Side-chain edits in an antibody Fv modelled against ribosome-binding factor A

The target was ribosome-binding factor A from a candidate division Zixibacteria bacterium.

Target sequence: MKSFSRIDRLASQIKRTLSKLIINDPELPEGMIISITDVELTKDLRYGKVFYSVLGDDVMRDKASLYFEHQTKYLRMETASQIRVKFIPELKYLYDNSIERGQRINQLLDQIKHDRQQGTDQYSE

Starting Fv, with heavy (HC) and light (LC) chains each numbered sequentially: VH: EVQLVESGGGLVQPGGSLRLSCAASGFTISSSIIHWVRQAPGKGLEWVARINAYIDDTRYADSVKGRFTISADTSKNTAYLQMNSLRAEDTAVYYCARTDTRDYYGYLILDYWGQGTLVTVSS VL: DIQMTQSPSSLSASVGDRVTITCRASQDIGGSRPNNLAWYQQKPGKAPKLLIYWASYLQSGVPSRFSGSGSGTDFTLTISSLQPEDFATYYCQQSSSYPFTFGQGTKVEIK

Structure prediction before any mutation:
């Protein structure tokens, strides 16, 4: 029980620390905006998945992957230093497709809301 | 030495299927973007698809969406192009080419190419 | 999709001549350094070979007689002193957006 709470706390610390490190990283390409959306850790704390989104198209996603490949060692070491732990999990960076799905669903819901409002106005008065 | 070797080309009837392989050596495909580019006989170059194995993501040209599937097997250091519902206009030499994702300036160049494999779609 | 238009489609030149090939993009493909443009050489029966990346940077092992220039929508490849081994078809390619697109090619023939 306590180890699961510790895993959740470490994941949250990693998420916050990575977000701060990336936005302040001088190696981040100009105009690139990366959001860390989730961190999932293995129970033995040896490995972690870092889910992210990037503003832009498929080319921008590929460019973000170049950034993470280049900076993965730096980000891991600096995260460990700022959290003040001896080791953090080895991190793998994965694009988060769920934001695109959520945006599409929201667009559909907005269209349904607009259609209902338009139809209601037509008949109600 | 970086090398890409395509295989699996041949003669196939329209509506048929074929799987191309792109075997990589001298680098790992898990740190790469692998592209397929084709060239119809006597014609120019057409980008077909790419897989970014680092982020596990794929992208296709409109002309092949829904018919072609790009994939990778990192344990074999090999990328694949599964081609279904083949048409005569898919006849081409198919090249694989790479972008090294460790080049952090973010410029997606095709720095190494294989020698190509011929796909002929004919009755 | 970004269209890439090369000119000329073919040319004939003598050894030692200066050759210039142009490539025009249908929209701006490089708003910052470096540009999203590459040049490839393809000899008959062979795969394309990267010559120039980011519009003007020479790939390792490419002779210094090759150079690239341009930005935005207009780009050039120059061969300062044409050699017999330079007969080939040359392609420009943009990497600003998917699908990546190539010029139609320029065939260079040696007299």
């Amino acid at each position: 029980m306590k180890s699961f709470s510790r895993i959740d706390r470490l994941a949250s610390q990693i998420k916050r620390t990575l977000s701060k490190l990336i936005i302040n990283d001088p190696e981040l390409p100009e105009g690139m905006i990366i959001s860390i959306t989730d961190v999932e850790l293995t129970k033995d704390l040896r490995y972690g998945k870092v889910f992210y989104s990037v503003l832009g198209d498929d080319v921008m996603r590929d460019k973000a992957s170049l950034y993470f490949e280049h900076q993965t060692k730096y980000l891991r070491m600096e995260t460990a230093s700022q959290i003040r732990v001896k080791f953090i999990p080895e991190l793998k960076y994965l694009y988060d497709n769920s934001i695109e799905r959520g945006q599409r669903i929201n667009q559909l819901l907005d269209q349904i809301k607009h259609d209902r409002q338009q139809g209601t106005d037509q008949y109600s008065e | 030495e970086v090398q890409l070797v395509e295989s699996g080309g041949g003669l196939v009837q329209p509506g048929g299927s074929l799987r191309l392989s792109c075997a990589a050596s001298g680098f790992t495909i898990s740190s790469s973007i692998i592209h397929w580019v084709r060239q119809a006989p006597g014609k120019g170059l057409e980008w077909v698809a790419r897989i970014n194995a680092y982020i596990d993501d794929t992208r296709y040209a409109d002309s092949v969406k829904g018919r072609f599937t790009i994939s990778a097997d990192t344990s074999k250091n090999t990328a694949y192009l599964q081609m279904n519902s083949l048409r005569a206009e898919d006849t081409a030499v198919y090249y694989c080419a790479r972008t090294d994702t460790r080049d952090y300036y973010g410029y997606l160049i095709l720095d190494y190419w294989g020698q190509g494999t011929l796909v002929t779609v004919s009755s | 999709d970004i269209q890439m238009t090369q000119s000329p489609s073919s040319l004939s030149a003598s050894v030692g001549d200066r050759v210039t090939i142009t490539c025009r993009a249908s929209q701006d493909i490089g708003g910052s350094r470096p540009n999203n443009l590459a040049w490839y050489q393809q000899k008959p029966g062979k795969a394309p070979k990267l010559l120039i990346y980011w519009a003007s940077y020479l790939q390792s092992g490419v002779p210094s007689r090759f150079s690239g220039s341009g930005s935005g929508t207009d780009f050039t490849l120059t061969i300062s002193s044409l050699q017999p081994e330079d007969f080939a078809t040359y392609y420009c390619q943009q990497s600003s957006s998917y699908p990546f697109t190539f010029g139609q090619g320029t065939k260079v023939e040696i007299k």

All structures and binding outcomes described here came from computation, and none was measured experimentally.

(1) HC Tyr54→Pro was expected to enhance affinity over the starting design. The tyrosine, in CDR-H2, had rested against target Ser65, Phe68 and Glu69, and proline kept only Glu69. However, HC Ile33 gained target Leu66 and HC Ile55 gained target Arg61, suggesting that the smaller, rigid residue let its neighbours settle closer. Although HC Asp57 also approached the like-charged target Asp62, this design became the current lead.

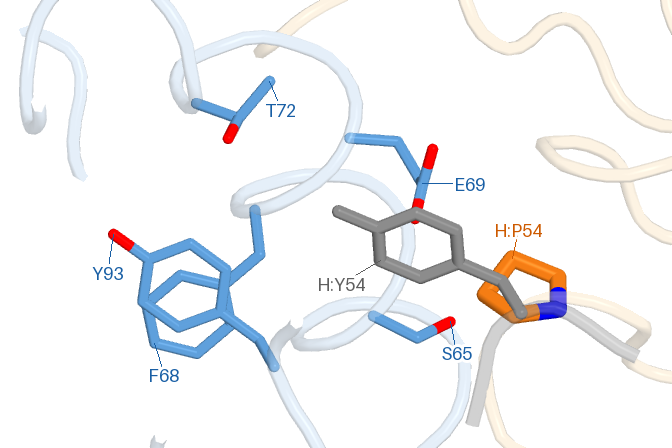
HC Tyr54→Pro near target Ser65, Phe68 and Glu69, with the old side chain gray, the new one orange and target residues blue. These views use one predicted model apiece and draw its polar contacts as dashes; the discussion ignores those that don't recur across predictions.

(2) Together, HC Ser31→Tyr and HC Thr101→Arg were expected to hurt binding. In CDR-H1, serine had touched target Glu69, whereas tyrosine only grazed it and Leu66. In CDR-H3, arginine traded threonine's contact with target Leu66 for one with Glu69, without forming a salt bridge. Either larger residue may have fitted poorly, and neither was kept.

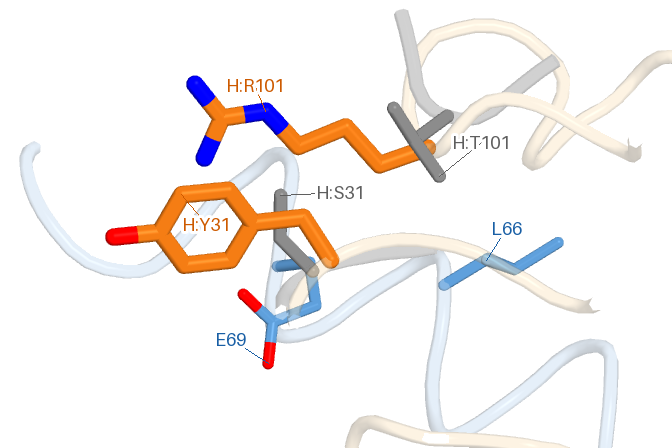
HC Ser31→Tyr and Thr101→Arg beside target Leu66 and Glu69.

(3) Pairing HC Ile33→Lys with HC Asn52→Tyr sharply reduced predicted affinity. Isoleucine had packed against target Asp62 and Leu66, while asparagine had hydrogen-bonded to Asp62 and Ser65. The variant could not be placed reliably on the target, so the new contacts were unknown and the two edits' effects could not be separated.

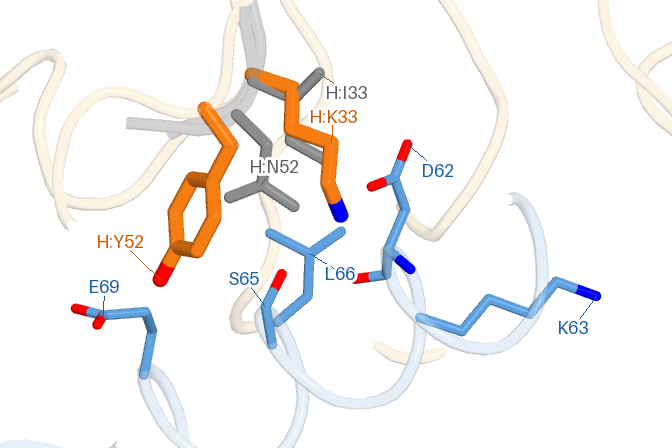
HC Ile33→Lys and Asn52→Tyr laid onto the earlier pose, near target Asp62, Ser65 and Leu66.

(4) HC Gly106→Pro left expected affinity essentially unchanged. Glycine had brushed target Lys63, and proline instead met Pro29. Nearby in CDR-H3, HC Tyr105 gained target Leu66, Tyr67 and His70, while HC Tyr104 lost Glu27 and His70. The gains and losses apparently cancelled, and the current lead stayed.

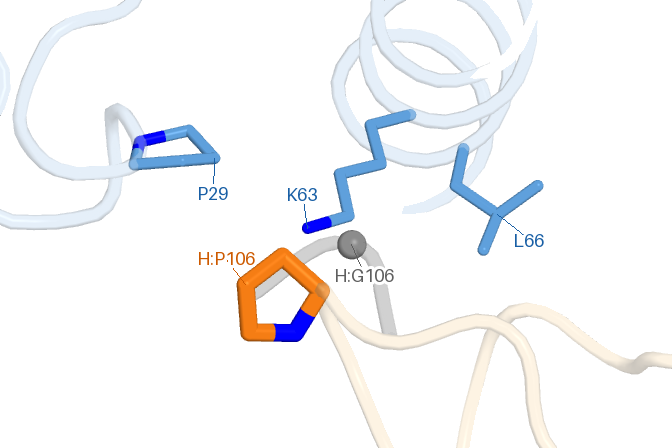
HC Gly106→Pro with target Pro29, Lys63 and Leu66.

(5) HC Thr58→Val was expected neither to help nor to hurt. Neither residue made lasting contact with the target from this CDR-H2 position, so removing the hydroxyl probably mattered little. The edit was not retained.

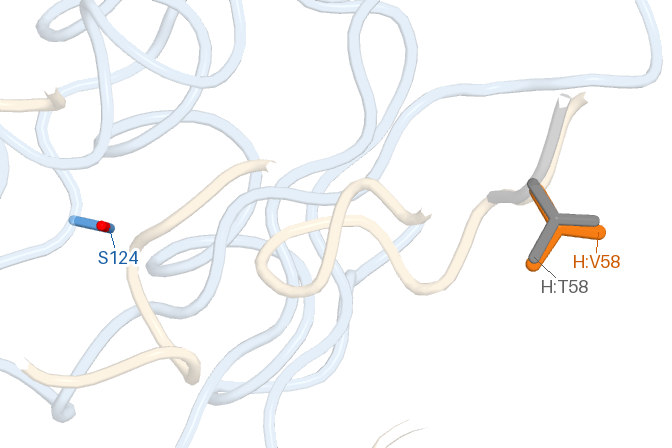
HC Thr58→Val, shown with target Ser124.

(6) On its own, HC Asn52→His was expected to reduce affinity greatly. Asparagine's amide had bonded to both target Asp62 and Ser65, but with histidine no credible binding arrangement emerged. Histidine can also form hydrogen bonds, so this site probably required the amide's particular size and geometry.

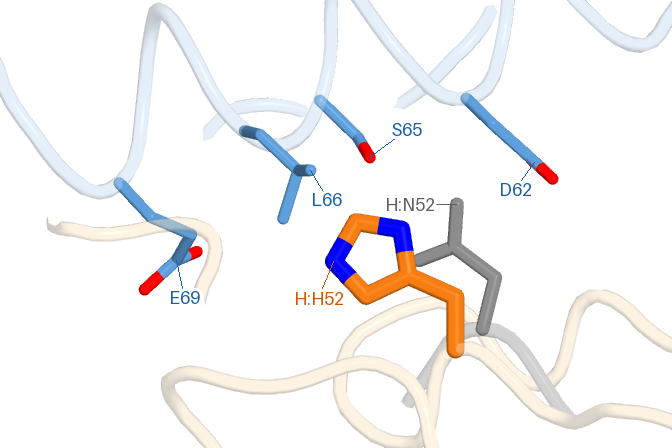
HC Asn52→His overlaid on the earlier pose, among target Asp62, Ser65, Leu66 and Glu69.

(7) Combining HC Ile33→Ala with the reversion HC Pro54→Tyr was expected to hurt severely. Isoleucine had covered target Asp62 and Leu66, and proline had touched Glu69; the variant's position was too uncertain to assign contacts. Since the starting design had accommodated Tyr54, lost packing at position 33 was the likelier cause, though alanine was not tried alone.

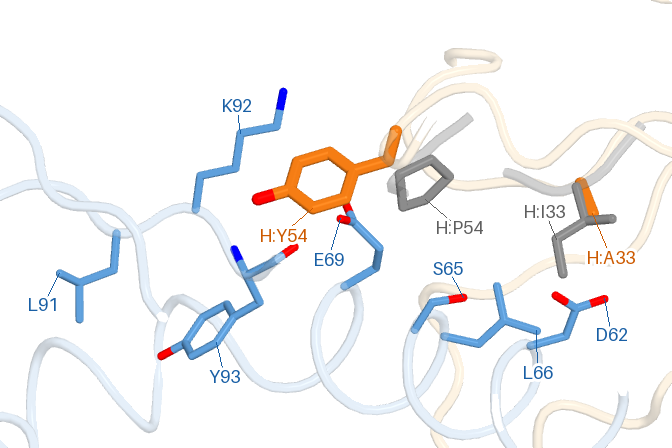
HC Ile33→Ala and Pro54→Tyr placed on the earlier pose, near target Asp62, Leu66 and Glu69.

(8) A steep fall in predicted affinity followed HC Arg50→Tyr with HC Arg102→Lys. Arg50, in CDR-H2, had formed a salt bridge with target Asp62, whereas Arg102, in CDR-H3, had scarcely reached target His70. No dependable complex was obtained. Removing the charge that paired with Asp62 plausibly mattered more than the conservative lysine edit.

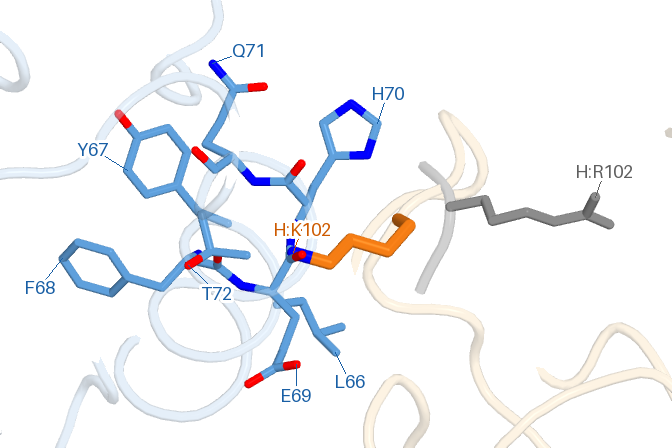
HC Arg102→Lys superposed on the earlier pose, near target Glu69 and His70.

(9) HC Ile33→Leu alone was expected to weaken binding drastically. Isoleucine had fitted against target Asp62 and Leu66, yet its isomer yielded no trustworthy pose. Hydrophobicity and volume were preserved, which suggested that the β-branched shape itself mattered, consistent with the lysine and alanine designs.

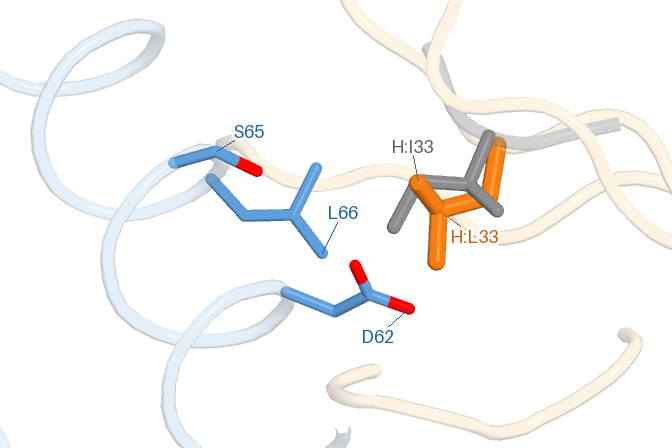
HC Ile33→Leu set on the earlier pose, beside target Asp62, Ser65 and Leu66.

(10) HC Arg59→Lys together with HC Tyr105→Val was expected to help. Lysine preserved arginine's salt bridge to target Asp58 and also packed against that residue. Where tyrosine had only skimmed target Pro29, valine nestled against Pro29, Tyr67 and His70. Closer packing at either site could have explained the gain, and both edits entered the current lead.

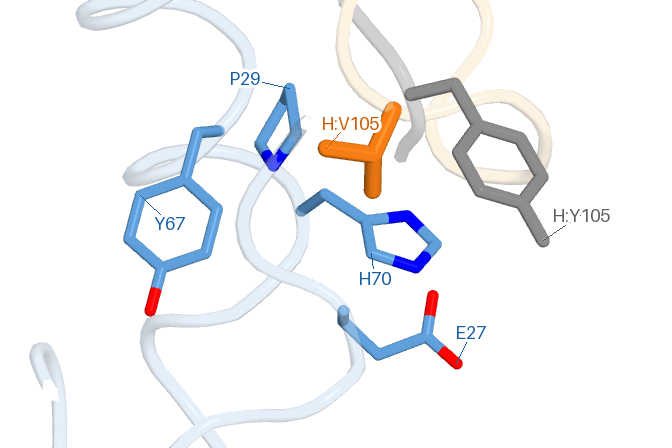
HC Tyr105→Val with target Glu27, Pro29, Tyr67 and His70.

(11) With HC Ser31→Asn and HC Ile55→Arg, expected affinity dropped far below that of the current lead. Serine's hydrogen bond to target Glu69 gave way to simple contact. At CDR-H2 position 55, isoleucine had leaned on target Arg61, while arginine lay against Ser65 instead. A long cation may have been unwelcome near target Arg61.

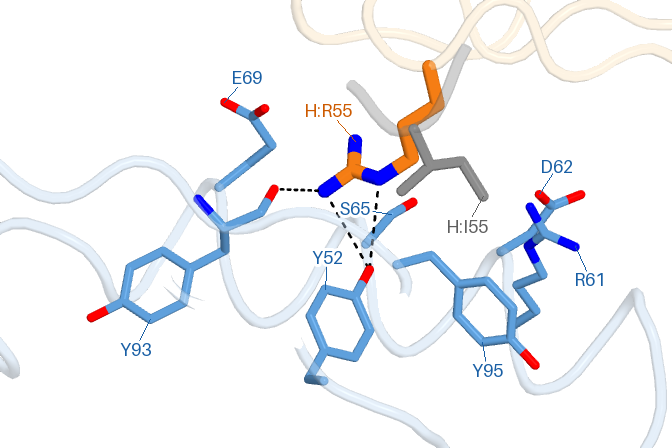
HC Ile55→Arg near target Tyr52, Arg61, Ser65 and Tyr95.

(12) HC Ser31→Asn, this time with HC Ile55→Asn, was expected to reduce affinity, though less severely. HC Asn31 again lacked the bond to target Glu69. HC Asn55 gave up target Arg61 but hydrogen-bonded to Ser65 and the Tyr95 backbone. Because this design and the last differed only at position 55, the neutral amide appeared preferable to arginine, while the shared Ser31 edit may have cost both. The current lead stood.

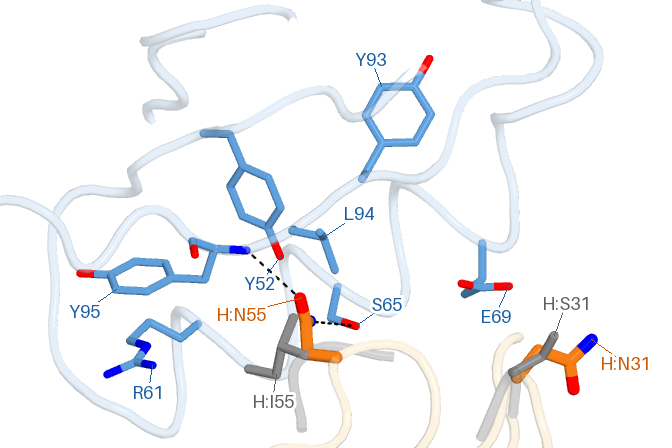
HC Ser31→Asn and Ile55→Asn with target Arg61, Ser65, Glu69 and Tyr95.

(13) HC Leu108→His was expected to hurt binding. From CDR-H3, leucine had packed against target Val59, Asp62 and Lys63. Histidine instead met Pro26, Glu27 and Tyr74, with the antibody docked differently. The polar ring presumably suited the original patch less well, and leucine was retained.

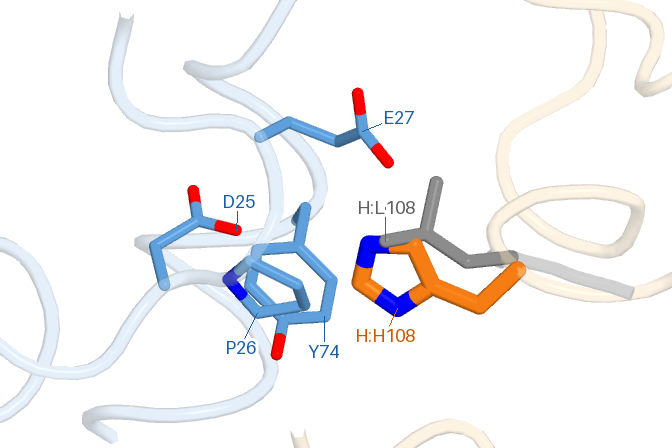
HC Leu108→His near target Pro26, Glu27 and Tyr74, with the old binder laid onto the new pose.

(14) HC Ile55→Gln with HC Thr99→Val was expected to enhance affinity substantially. In place of isoleucine's contact with target Arg61, glutamine hydrogen-bonded to Tyr52 and the backbone of Tyr93 and Tyr95, and packed against Leu94. One methylene longer than asparagine, it seemed better able to reach these strand residues. In CDR-H3, valine packed on target Leu66, which threonine had hardly touched. Neither edit was isolated, and both were carried into the current lead.

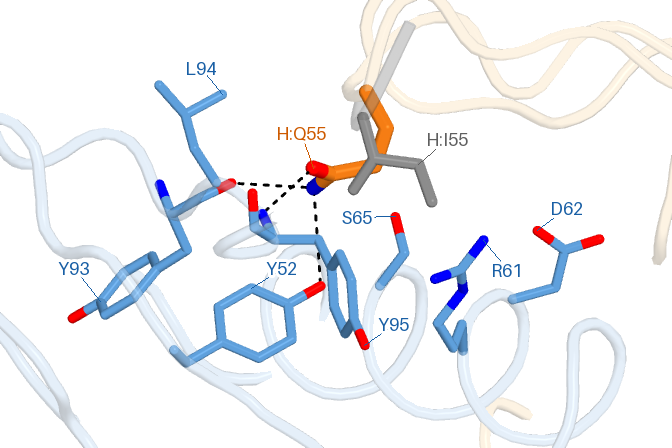
HC Ile55→Gln beside target Tyr52, Tyr93, Leu94 and Tyr95.

(15) HC Asn52→Val combined with LC Phe100→Ile brought a large loss of expected affinity. Valine could not reproduce the hydrogen bonds to target Asp62 and Ser65 and made only glancing contact. In CDR-L3, phenylalanine's faint contact with target Val59 disappeared, and HC Leu108 also lost target Lys63. The histidine design pointed to position 52 as the main cause, although the LC edit may have contributed.

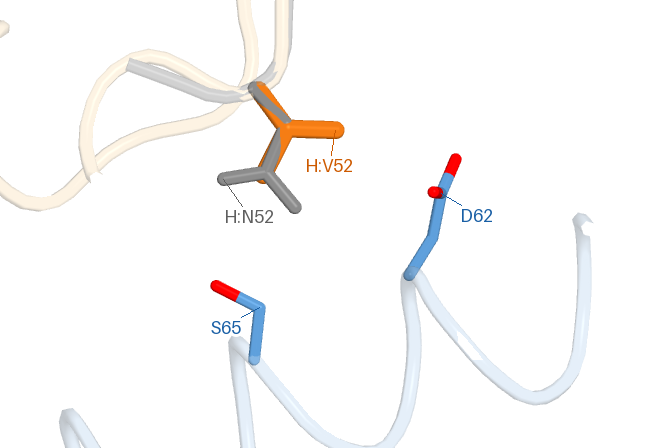
HC Asn52→Val near target Asp62 and Ser65, with the old binder overlaid on the new pose.

Design 14 was the best overall, with a confidently modelled interface and a predicted affinity far above that of the start. It carried HC Tyr54→Pro, Ile55→Gln, Arg59→Lys, Thr99→Val and Tyr105→Val.

Final sequence: VH: EVQLVESGGGLVQPGGSLRLSCAASGFTISSSIIHWVRQAPGKGLEWVARINAPQDDTKYADSVKGRFTISADTSKNTAYLQMNSLRAEDTAVYYCARVDTRDYVGYLILDYWGQGTLVTVSS VL: DIQMTQSPSSLSASVGDRVTITCRASQDIGGSRPNNLAWYQQKPGKAPKLLIYWASYLQSGVPSRFSGSGSGTDFTLTISSLQPEDFATYYCQQSSSYPFTFGQGTKVEIK

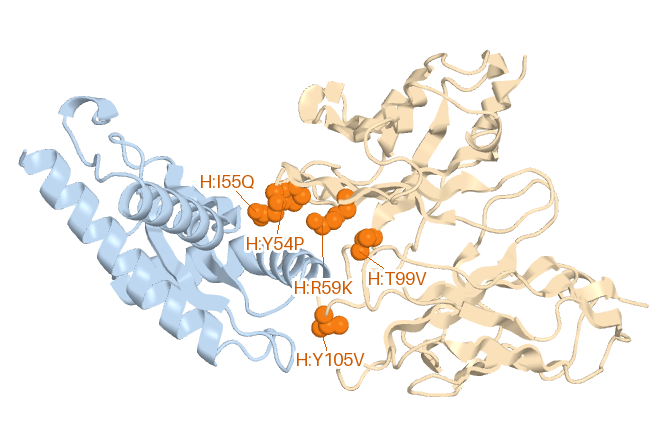
The final complex, with the target pale blue, the binder pale orange and side chains differing from the start as orange spheres.

The predictions favored a binder centred on the target helix from Asp58 to Glu69. Its acidic residues were matched by cations, HC Arg50 for Asp62 and HC Lys59 for Asp58, and by precise hydrogen bonds: HC Asn52 to Asp62 and Ser65, HC Ser31 to Glu69, and LC Tyr98 to Asp62. Aliphatic side chains suited the nonpolar patches, with HC Ile33 and Val99 on target Leu66, HC Leu108 on Val59, and HC Val105 on Pro29. Beside the helix, the best design used a compact HC Pro54, whose backbone bonded to target Lys92, and a neutral HC Gln55 reaching the backbone of Tyr93 and Tyr95.

The predictions argued most clearly against replacing HC Ile33 or Asn52, even conservatively, and against histidine at HC 108. On the weaker evidence of paired edits, they also disfavored removing the charge at HC 50, enlarging HC Ser31, and placing arginine at HC 55 or 101.